Mutating a nanobody against a resolvase HTH domain

The target was a resolvase HTH domain-containing protein from Roseobacteraceae: MAHAKASADAPRKYRGKKPSFDRQTFNVVQSMLVKKAHTVSAIARETNLSRQAVLRIRDEPEAADAALKRWGM

The starting nanobody, numbered sequentially along its chain: QVQLAESGGGLVQAGGSLRLSCAASGRTDSLYAMGWFRQAPGKERDFVAGITFFNGNRYYADSVKGRFTITRDNYKNTLYLQMDSLKPEDTAVYYCKGLLYGSPDDSESDVWGQGTLVTVSS

The two are predicted to dock like this:
């Protein structure tokens, strides 16, 4: 994939949509889910994410992790 | 649909060790994580340790880091908590918790075991 980098047209095609959150926020959400100190709504408020983003991190964590990796995040 | 059963609690002297087990049964494929919580008399139920299934990451409360180890046996659907260097402050009822994939709403879909008592004498 090295040859497809940096084109204005290519980066989104090869890497998919850029995540709306960074690696730190993903890790915080995972930690908060496991520690169960918070509801999904409370996690969303604490991390400044939509509830849908928190649910996606919970229910599709491999996809979220892979998207972060593709974007170097 | 998921049932959790803890075992392994008991009375132990300070400095001693115990291993807790939590057997999960039923629709265990609906779990994305499991963990241990504890409740001392007059206190809230506090997080002890947890594991997320997708990556195997392990999480610990600061008070137990270096002394407690969480592990999971996927074949038996069993979560373990190895507790070493036990202190009187570790005295509590220990609860196993299963974290379930939930609906899009804030539903309380998580499941708890009935708890196992750990008493650490000084």
């Amino acid at each position: 994939m090295a040859h497809a980098k940096a084109s204005a047209d290519a980066p989104r095609k090869y890497r998919g949509k850029k995540p709306s959150f960074d690696r730190q926020t993903f890790n915080v959400v995972q930690s908060m889910l496991v520690k169960k100190a918070h509801t999904v709504s409370a996690i969303a408020r604490e991390t400044n994410l939509s509830r849908q983003a928190v649910l996606r991190i919970r229910d599709e964590p491999e996809a979220a992790d892979a998207a972060l990796k593709r974007w170097g995040m | 649909q998921v049932q959790l059963a803890e075992s392994g609690g008991g009375l132990v002297q300070a400095g001693g060790s115990l291993r807790l087990s939590c057997a999960a049964s039923g629709r265990t494929d609906s779990l994305y994580a499991m963990g241990w919580f504890r409740q001392a008399p007059g206190k809230e139920r506090d997080f002890v340790a947890g594991i997320t299934f997708f990556n195997g990451n392990r999480y610990y409360a600061d008070s137990v880091k270096g002394r407690f180890t969480i592990t999971r046996d996927n074949y038996k659907n069993t979560l373990y908590l190895q507790m070493d260097s036990l202190k009187p402050e570790d005295t509590a009822v220990y609860y196993c918790k299963g974290l379930l994939y939930g609906s899009p709403d804030d539903s309380e879909s998580d499941v708890w075991g009935q708890g196992t008592l750990v008493t650490v004498s000084s």

All structures and binding outcomes here were computed, and none was measured.

Variant 1. We began with the nanobody mutations I51Y and T52E in CDR2 and Y101F in CDR3. I51 had grazed target V34, T52 had grazed target Q30 and V34, and Y101 had rested against target D59. Predicted affinity decreased, so the starting sequence remained the working design. F101 kept its contact and E52 met V34, but binder F54 lost target F26 and Q30. A carboxylate beside a nonpolar valine may have been a poor match.

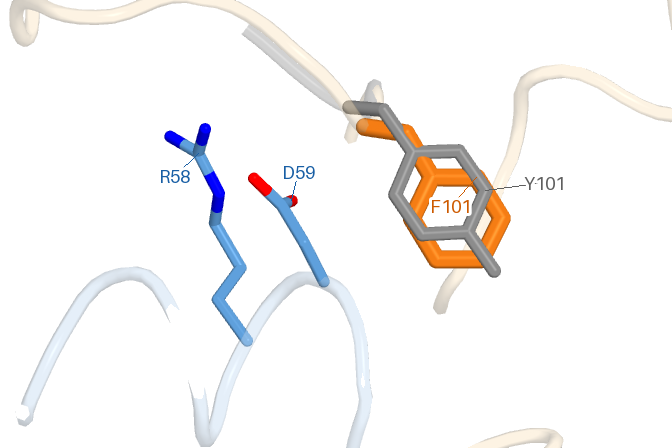
Y101F near target R58 and D59, with the old side chain gray, the new one orange and target residues blue. Dashes in these pictures mark polar contacts in a single prediction; the text counts only contacts that most of the models share.

Variant 2. L100G, G102Y, S103P and D106G all fell in CDR3. L100 had no lasting contact, G102 and S103 brushed target R58 (G102 also D59), and D106 lay against target V40, hydrogen-bonding to its backbone. The set was predicted to be severely damaging, and no reliable binding arrangement emerged. Removing the aspartate, or reshaping the loop with glycines and a proline, could have been responsible.

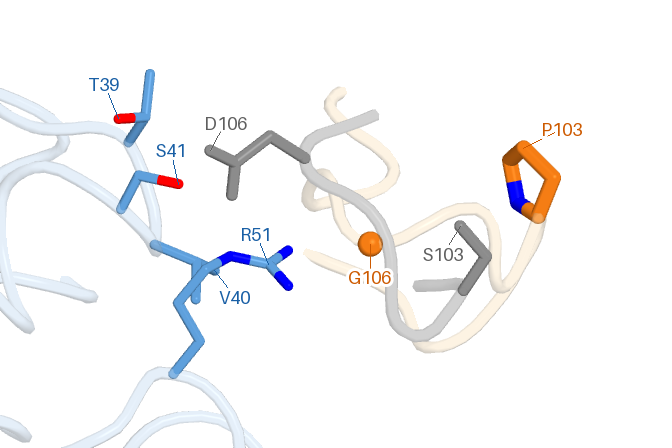
D106G and S103P, overlaid on the working design's pose, with target T39, V40, S41 and R51.

Variant 3. Next came F54M, G102V and D110S. The CDR2 ring of F54 had sat among target F26, Q30, P61 and E62; G102 was peripheral and D110 had no steady partner. Predicted affinity fell sharply. The nanobody could not be placed with confidence, perhaps because a flexible methionine was a poor substitute for a flat ring.

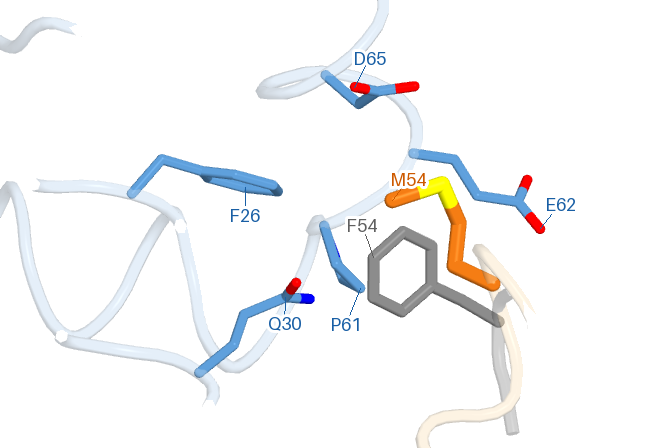
F54M with target F26, Q30, P61, E62 and D65.

Variant 4. G50D in CDR2 accompanied Y101F and E108D. G50 had only skimmed target V34, Y101 had touched target D59, and E108 had no regular contact. These mutations were predicted to destabilize the complex greatly, leaving its geometry uncertain. One suspect was the charge introduced at position 50, close to a nonpolar surface.

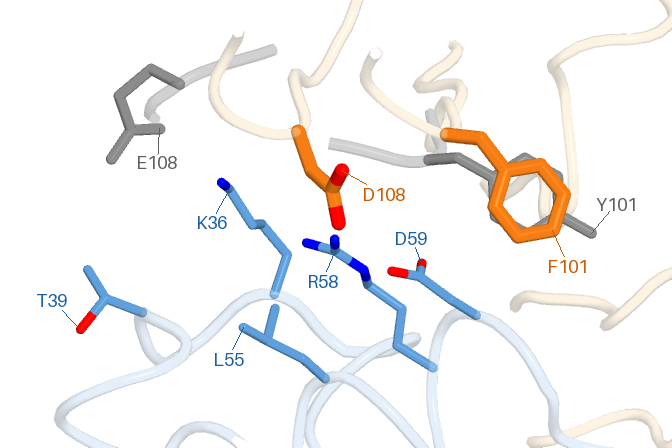
Y101F and E108D, overlaid on the working design's pose, with target K36, T39, R58 and D59.

Variant 5. Here the mutations were I51L, Y59R, Y101F and D110E. Besides the contacts of I51 and Y101 already described, binder Y59 in CDR2 had covered target S31 and V34, while D110 was unengaged. The modelled interface deteriorated badly, with no dependable pose to inspect. Y59R was the most drastic chemical change, putting a charge where a ring had shielded the valine.

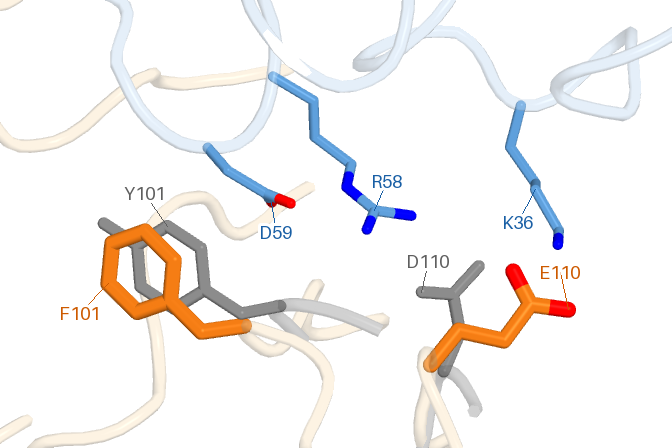
Y101F and D110E, overlaid on the working design's pose, with target K36, R58 and D59.

Variant 6. Y32F and F54S altered two aromatics: Y32 in CDR1, which had leaned on target L33 and R58, and F54, which had spanned target F26, Q30, P61 and E62. The predicted loss of affinity was large. F32 preserved its contacts, but S54 reached only P61. Binder N55 gained a hydrogen bond to Q30, evidently too little to offset what was probably a loss of buried surface.

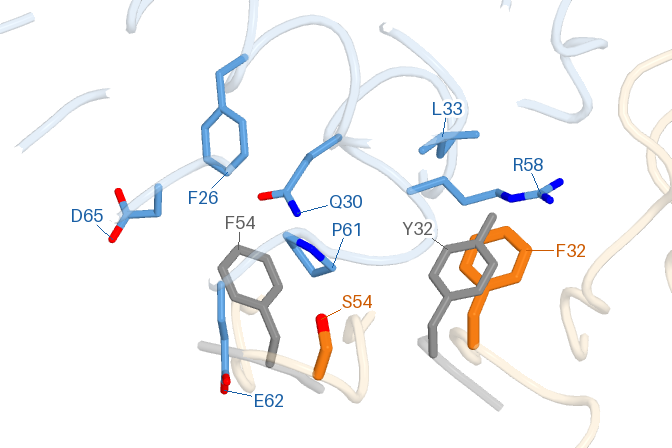
F54S and Y32F with target F26, Q30, L33, R58, P61 and E62.

Variant 7. Y32F returned, now with F53V and Y101R. Y32 had touched target L33 and R58, Y101 target D59, and F53 nothing consistently. The combination was predicted to stabilize the complex and became the working design. F32 added target Q30 and P61, while V53 stayed uninvolved. R101 lay along D59 and P61 and formed a salt bridge with target E62. A long, positive side chain plausibly suited this acidic patch, although the arginine was not tested alone.

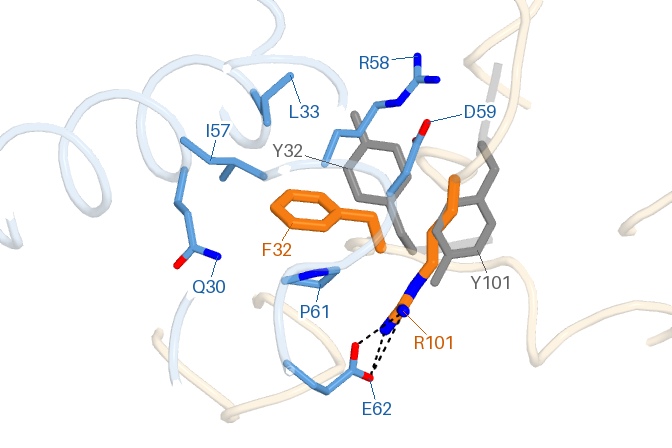
Y32F and Y101R with target Q30, L33, R58, D59, P61 and E62.

Variant 8. T52V and S103A each removed a hydroxyl. T52 had been at the fringe of target Q30 and V34, and S103 by now made a backbone hydrogen bond to target R58. Predicted affinity increased, and both mutations were carried forward. V52 settled against Q30 as binder F54 withdrew from it, and A103 kept the bond, which needed no side chain. Valine may have offered threonine's shape without the cost of burying a polar group.

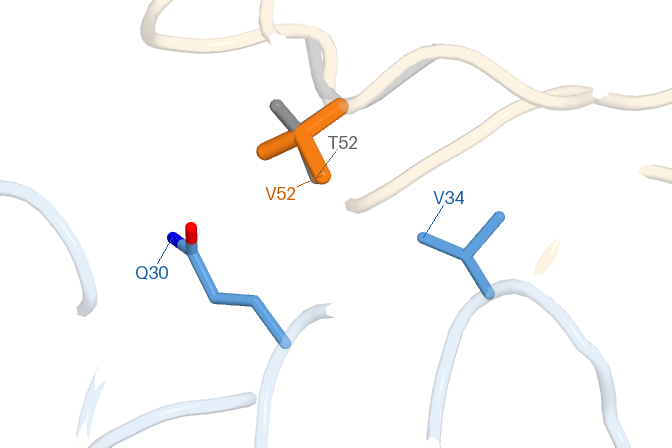
T52V with target Q30 and V34.

Variant 9. F32Y was combined with G102Y, P104R and D105T. F32 had been touching target L33, R58 and P61, G102 had a backbone hydrogen bond to target D59, and P104 and D105 had no stable partners. The modelled interface improved, making this the working design. Y32 kept those contacts, and R104 and T105 remained unengaged. Y102 retained the backbone bond, lay against target D59 and E60, and hydrogen-bonded to E60 and the D59 backbone. Binder N55 and Y59 gained hydrogen bonds to target Q30, though R101 left target P61 and D106 loosened against target V40. The added polar contacts may have helped, but no single mutation could be credited.

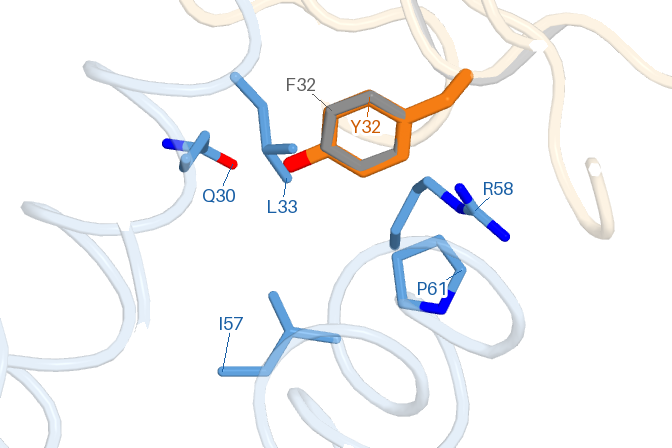
F32Y with target Q30, L33, R58 and P61.

Variant 10. G50R and Y102T replaced the glycine near target V34 and the tyrosine bonded to target D59 and E60. The pair was predicted to be highly damaging, and no trustworthy pose was found. As with G50D, a charged side chain may not have fitted beside V34, though a cost from Y102T could not be excluded.

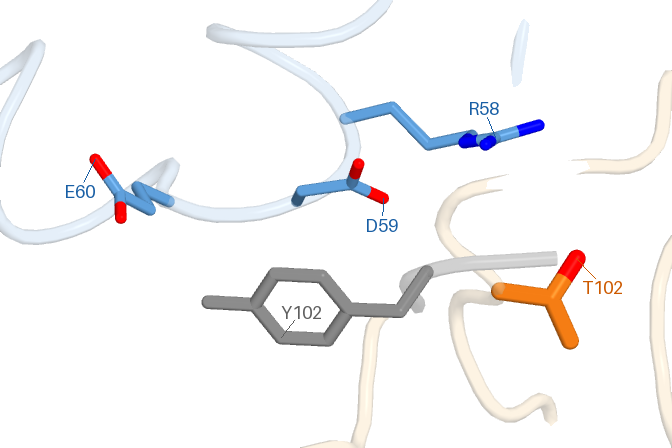
Y102T with target R58, D59 and E60.

Variant 11. We then had Y32F with S109A. Y32 had contacted target L33, R58 and P61, and S109 had just reached R58. Both were predicted to be tolerated, without a clear gain, so the working design stood. F32 added target Q30, while binder N55 and Y59 lost their hydrogen bonds to it and framework F37 lost target K36. The ring at position 32 seemed to matter more than its hydroxyl.

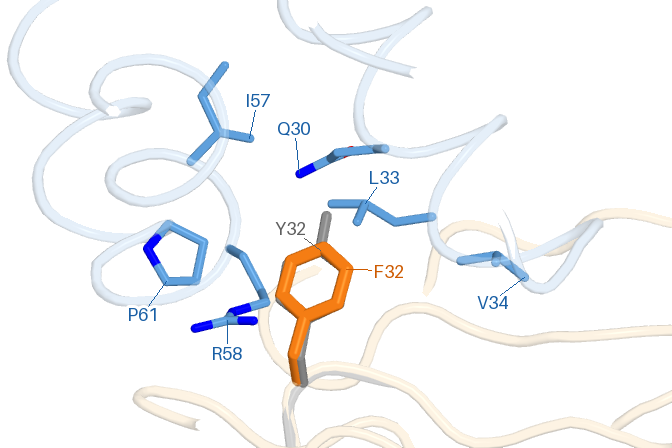
Y32F with target Q30, L33, R58 and P61.

Variant 12. This one carried F54L, L100H and D106F. F54 had been nestled among target F26, P61, E62 and D65, and L100 had grazed target R58. D106 had touched target T39 and bonded to the V40 backbone. Predicted affinity decreased steeply. L54 lost F26 and D65, H100 stayed marginal, and F106 met T39 and V40 without the hydrogen bond. Binder Y102 also let go of target E60. Hydrophobicity alone apparently could not replace the ring's breadth or the aspartate's bond.

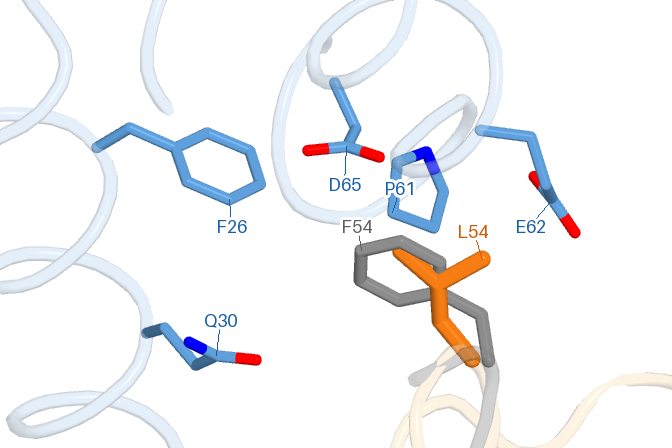
F54L with target F26, P61, E62 and D65.

Variant 13. F54I and D106N revisited those sites, alongside Y59F and L99M. Binder Y59 had covered target Q30, S31 and V34 and hydrogen-bonded to Q30; L99 in CDR3 had touched target L33. Together they were predicted to destabilize the complex strongly. I54 held only target P61 and E62, F59 lacked the hydrogen bond, M99 moved to target V34 and K36, and N106 disengaged. These losses presumably outweighed a new salt bridge between binder D110 and K36.

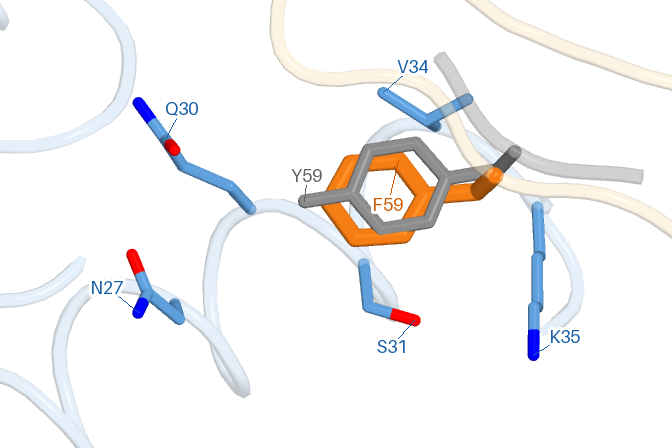
Y59F with target Q30, S31 and V34.

Variant 14. N57V changed a CDR2 residue that had hardly reached target Q30, and Y102G removed the ring lying against target D59 and E60. Predicted affinity was essentially unchanged, and the working design was retained. V57 stayed peripheral, and G102 kept just the backbone bond to D59. Binder R101 traded its hydrogen bond to the D59 backbone for contact with target P61. Despite its many contacts, the tyrosine side chain appeared dispensable, at least alongside N57V.

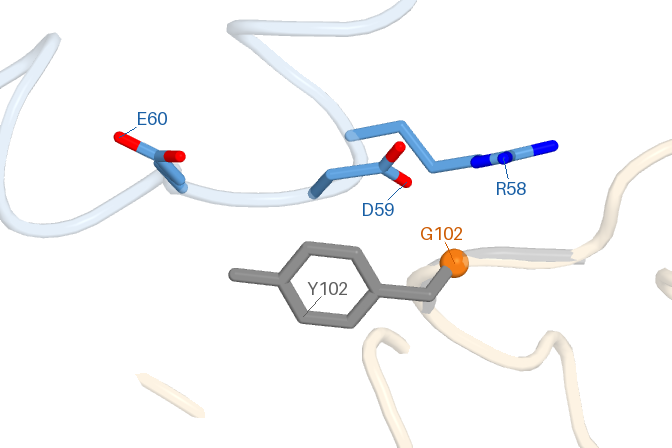
Y102G with target R58, D59 and E60.

Variant 15. The mutations were Y32R, L99W and R101Y. Y32 had touched target L33, R58 and P61, L99 had also met L33, and R101 had engaged target D59 and E62. The modelled interface deteriorated markedly, and the nanobody shifted. R32 kept only R58, W99 moved to target V34, and Y101 touched D59 and P61 without a salt bridge. Binder D106 paired with target R51, but uncovering L33 and losing the E62 pairing probably cost more.

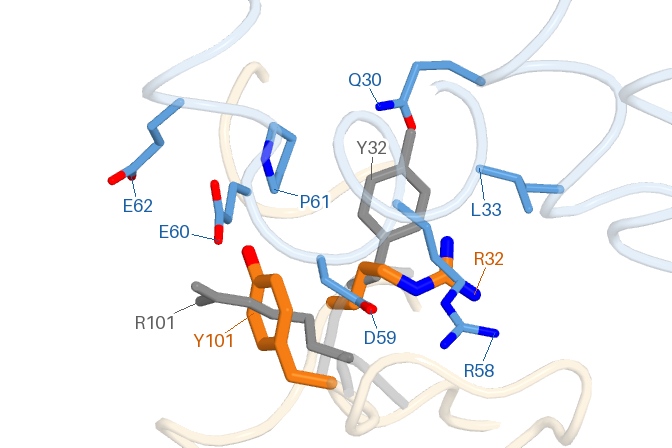
R101Y and Y32R with target L33, R58, D59, P61 and E62.

Variant 16. A33V in CDR1, G50T and Y59S all bordered target V34. Binder A33 and G50 had skimmed it, while Y59 had covered it along with target Q30 and S31. The prediction was a heavy loss of affinity. V33 and T50 now pressed on V34, but S59 made no lasting contact. Framework F47 lost V34, F37 lost target K36, and V52 lost Q30. The added bulk may have displaced better contacts just as the tyrosine's were removed.

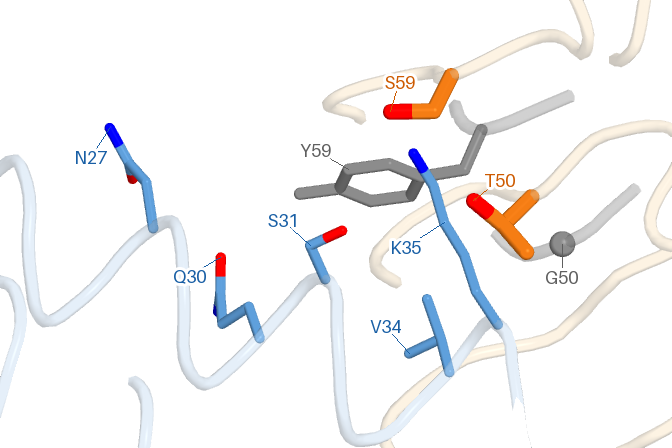
Y59S and G50T with target Q30, S31 and V34.

Variant 17. R101Y, A103S and T105D restored three starting residues. R101 had bridged to target E62, A103 had bonded through its backbone to target R58, and T105 had been free. This reversal was predicted to be very damaging. S103 kept the bond, and D105 gained hydrogen bonds to target V40 and S41 and a salt bridge with target R51. However, Y101 lacked the E62 pairing, binder F54 lost target F26, and Y102 slipped from target E60. The new bonds seemingly did not compensate.

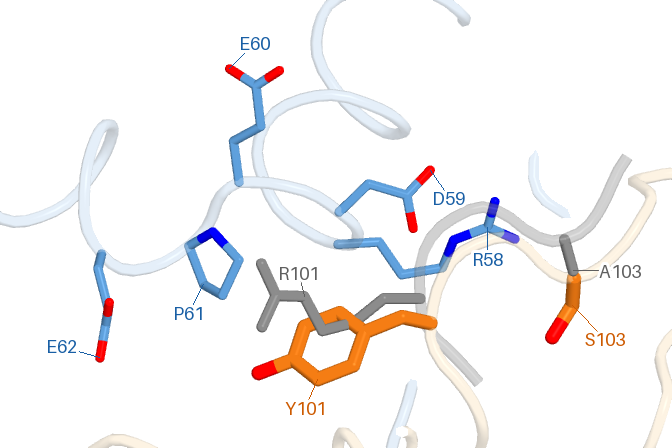
R101Y and A103S with target R58, D59, P61 and E62.

Variant 18. L99F, Y102N and A103L changed the CDR3 residues that had met target L33, the D59–E60 pair and R58, respectively. They were predicted to destabilize the complex substantially. F99 moved to target V34, N102 held D59 alone, and L103 lost the backbone bond to R58. Binder N55 and Y59 also lost their bonds to target Q30. Since glycine had been tolerated at 102, extra bulk at 99 or 103 seemed the likelier cause.

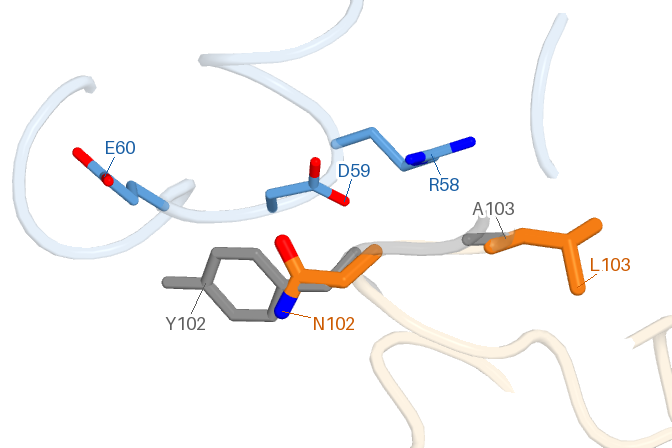
Y102N and A103L with target R58, D59 and E60.

Variant 19. L100I accompanied R101Y. L100 had only brushed target R58, whereas R101 had bonded to the target's D59 backbone and paired with E62. Predicted affinity dropped a long way. I100 made no steady contact, and Y101 touched only target P61. Binder Y32 left target L33 and R58, gaining a hydrogen bond to target Q30, and F54 lost target F26. With R101Y shared by three poor variants, the arginine looked important, though it was never replaced alone.

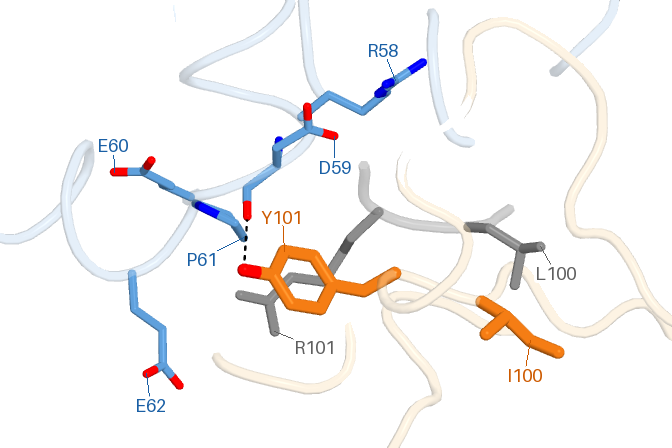
R101Y and L100I with target R58, D59, P61 and E62.

The best design overall was variant 9, which carried T52V, F53V, Y101R, G102Y, S103A, P104R and D105T relative to the start. Its interface was modelled with confidence, and its predicted affinity was far higher than that of the starting nanobody.

Its sequence was: QVQLAESGGGLVQAGGSLRLSCAASGRTDSLYAMGWFRQAPGKERDFVAGIVVFNGNRYYADSVKGRFTITRDNYKNTLYLQMDSLKPEDTAVYYCKGLLRYARTDSESDVWGQGTLVTVSS

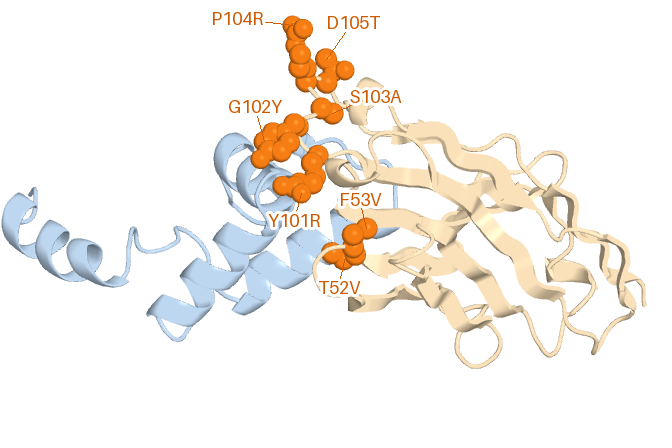
The final complex, with the target pale blue, the nanobody pale orange and side chains that differed from the start as orange spheres.

So what did this target want? Along its helix from Q30 to K35 and at the adjoining K36, the predictions favored aromatic and compact nonpolar side chains: tyrosine or phenylalanine at binder position 32, leucine at 99, valine at 52 and tyrosine at 59, with framework F37 and F47 alongside. Binder N55 and Y59 supplied hydrogen bonds to Q30. Against target F26, P61, E62 and D65, they favored phenylalanine at 54.

At the target's acidic D59–E62 stretch, the predictions favored arginine at 101, followed by backbone hydrogen bonds from 102 and 103 to target D59 and R58. Tyrosine or glycine served at 102, and a small residue suited 103. Aspartate at 106 provided a bond to the backbone of target V40.

The predictions argued against losing the rings at 32, 54 or 59, giving up R101 or D106, placing any tested side chain at G50, or enlarging 99 or 103. Because mutations always came in groups, these preferences remained inferences, strongest where several variants agreed.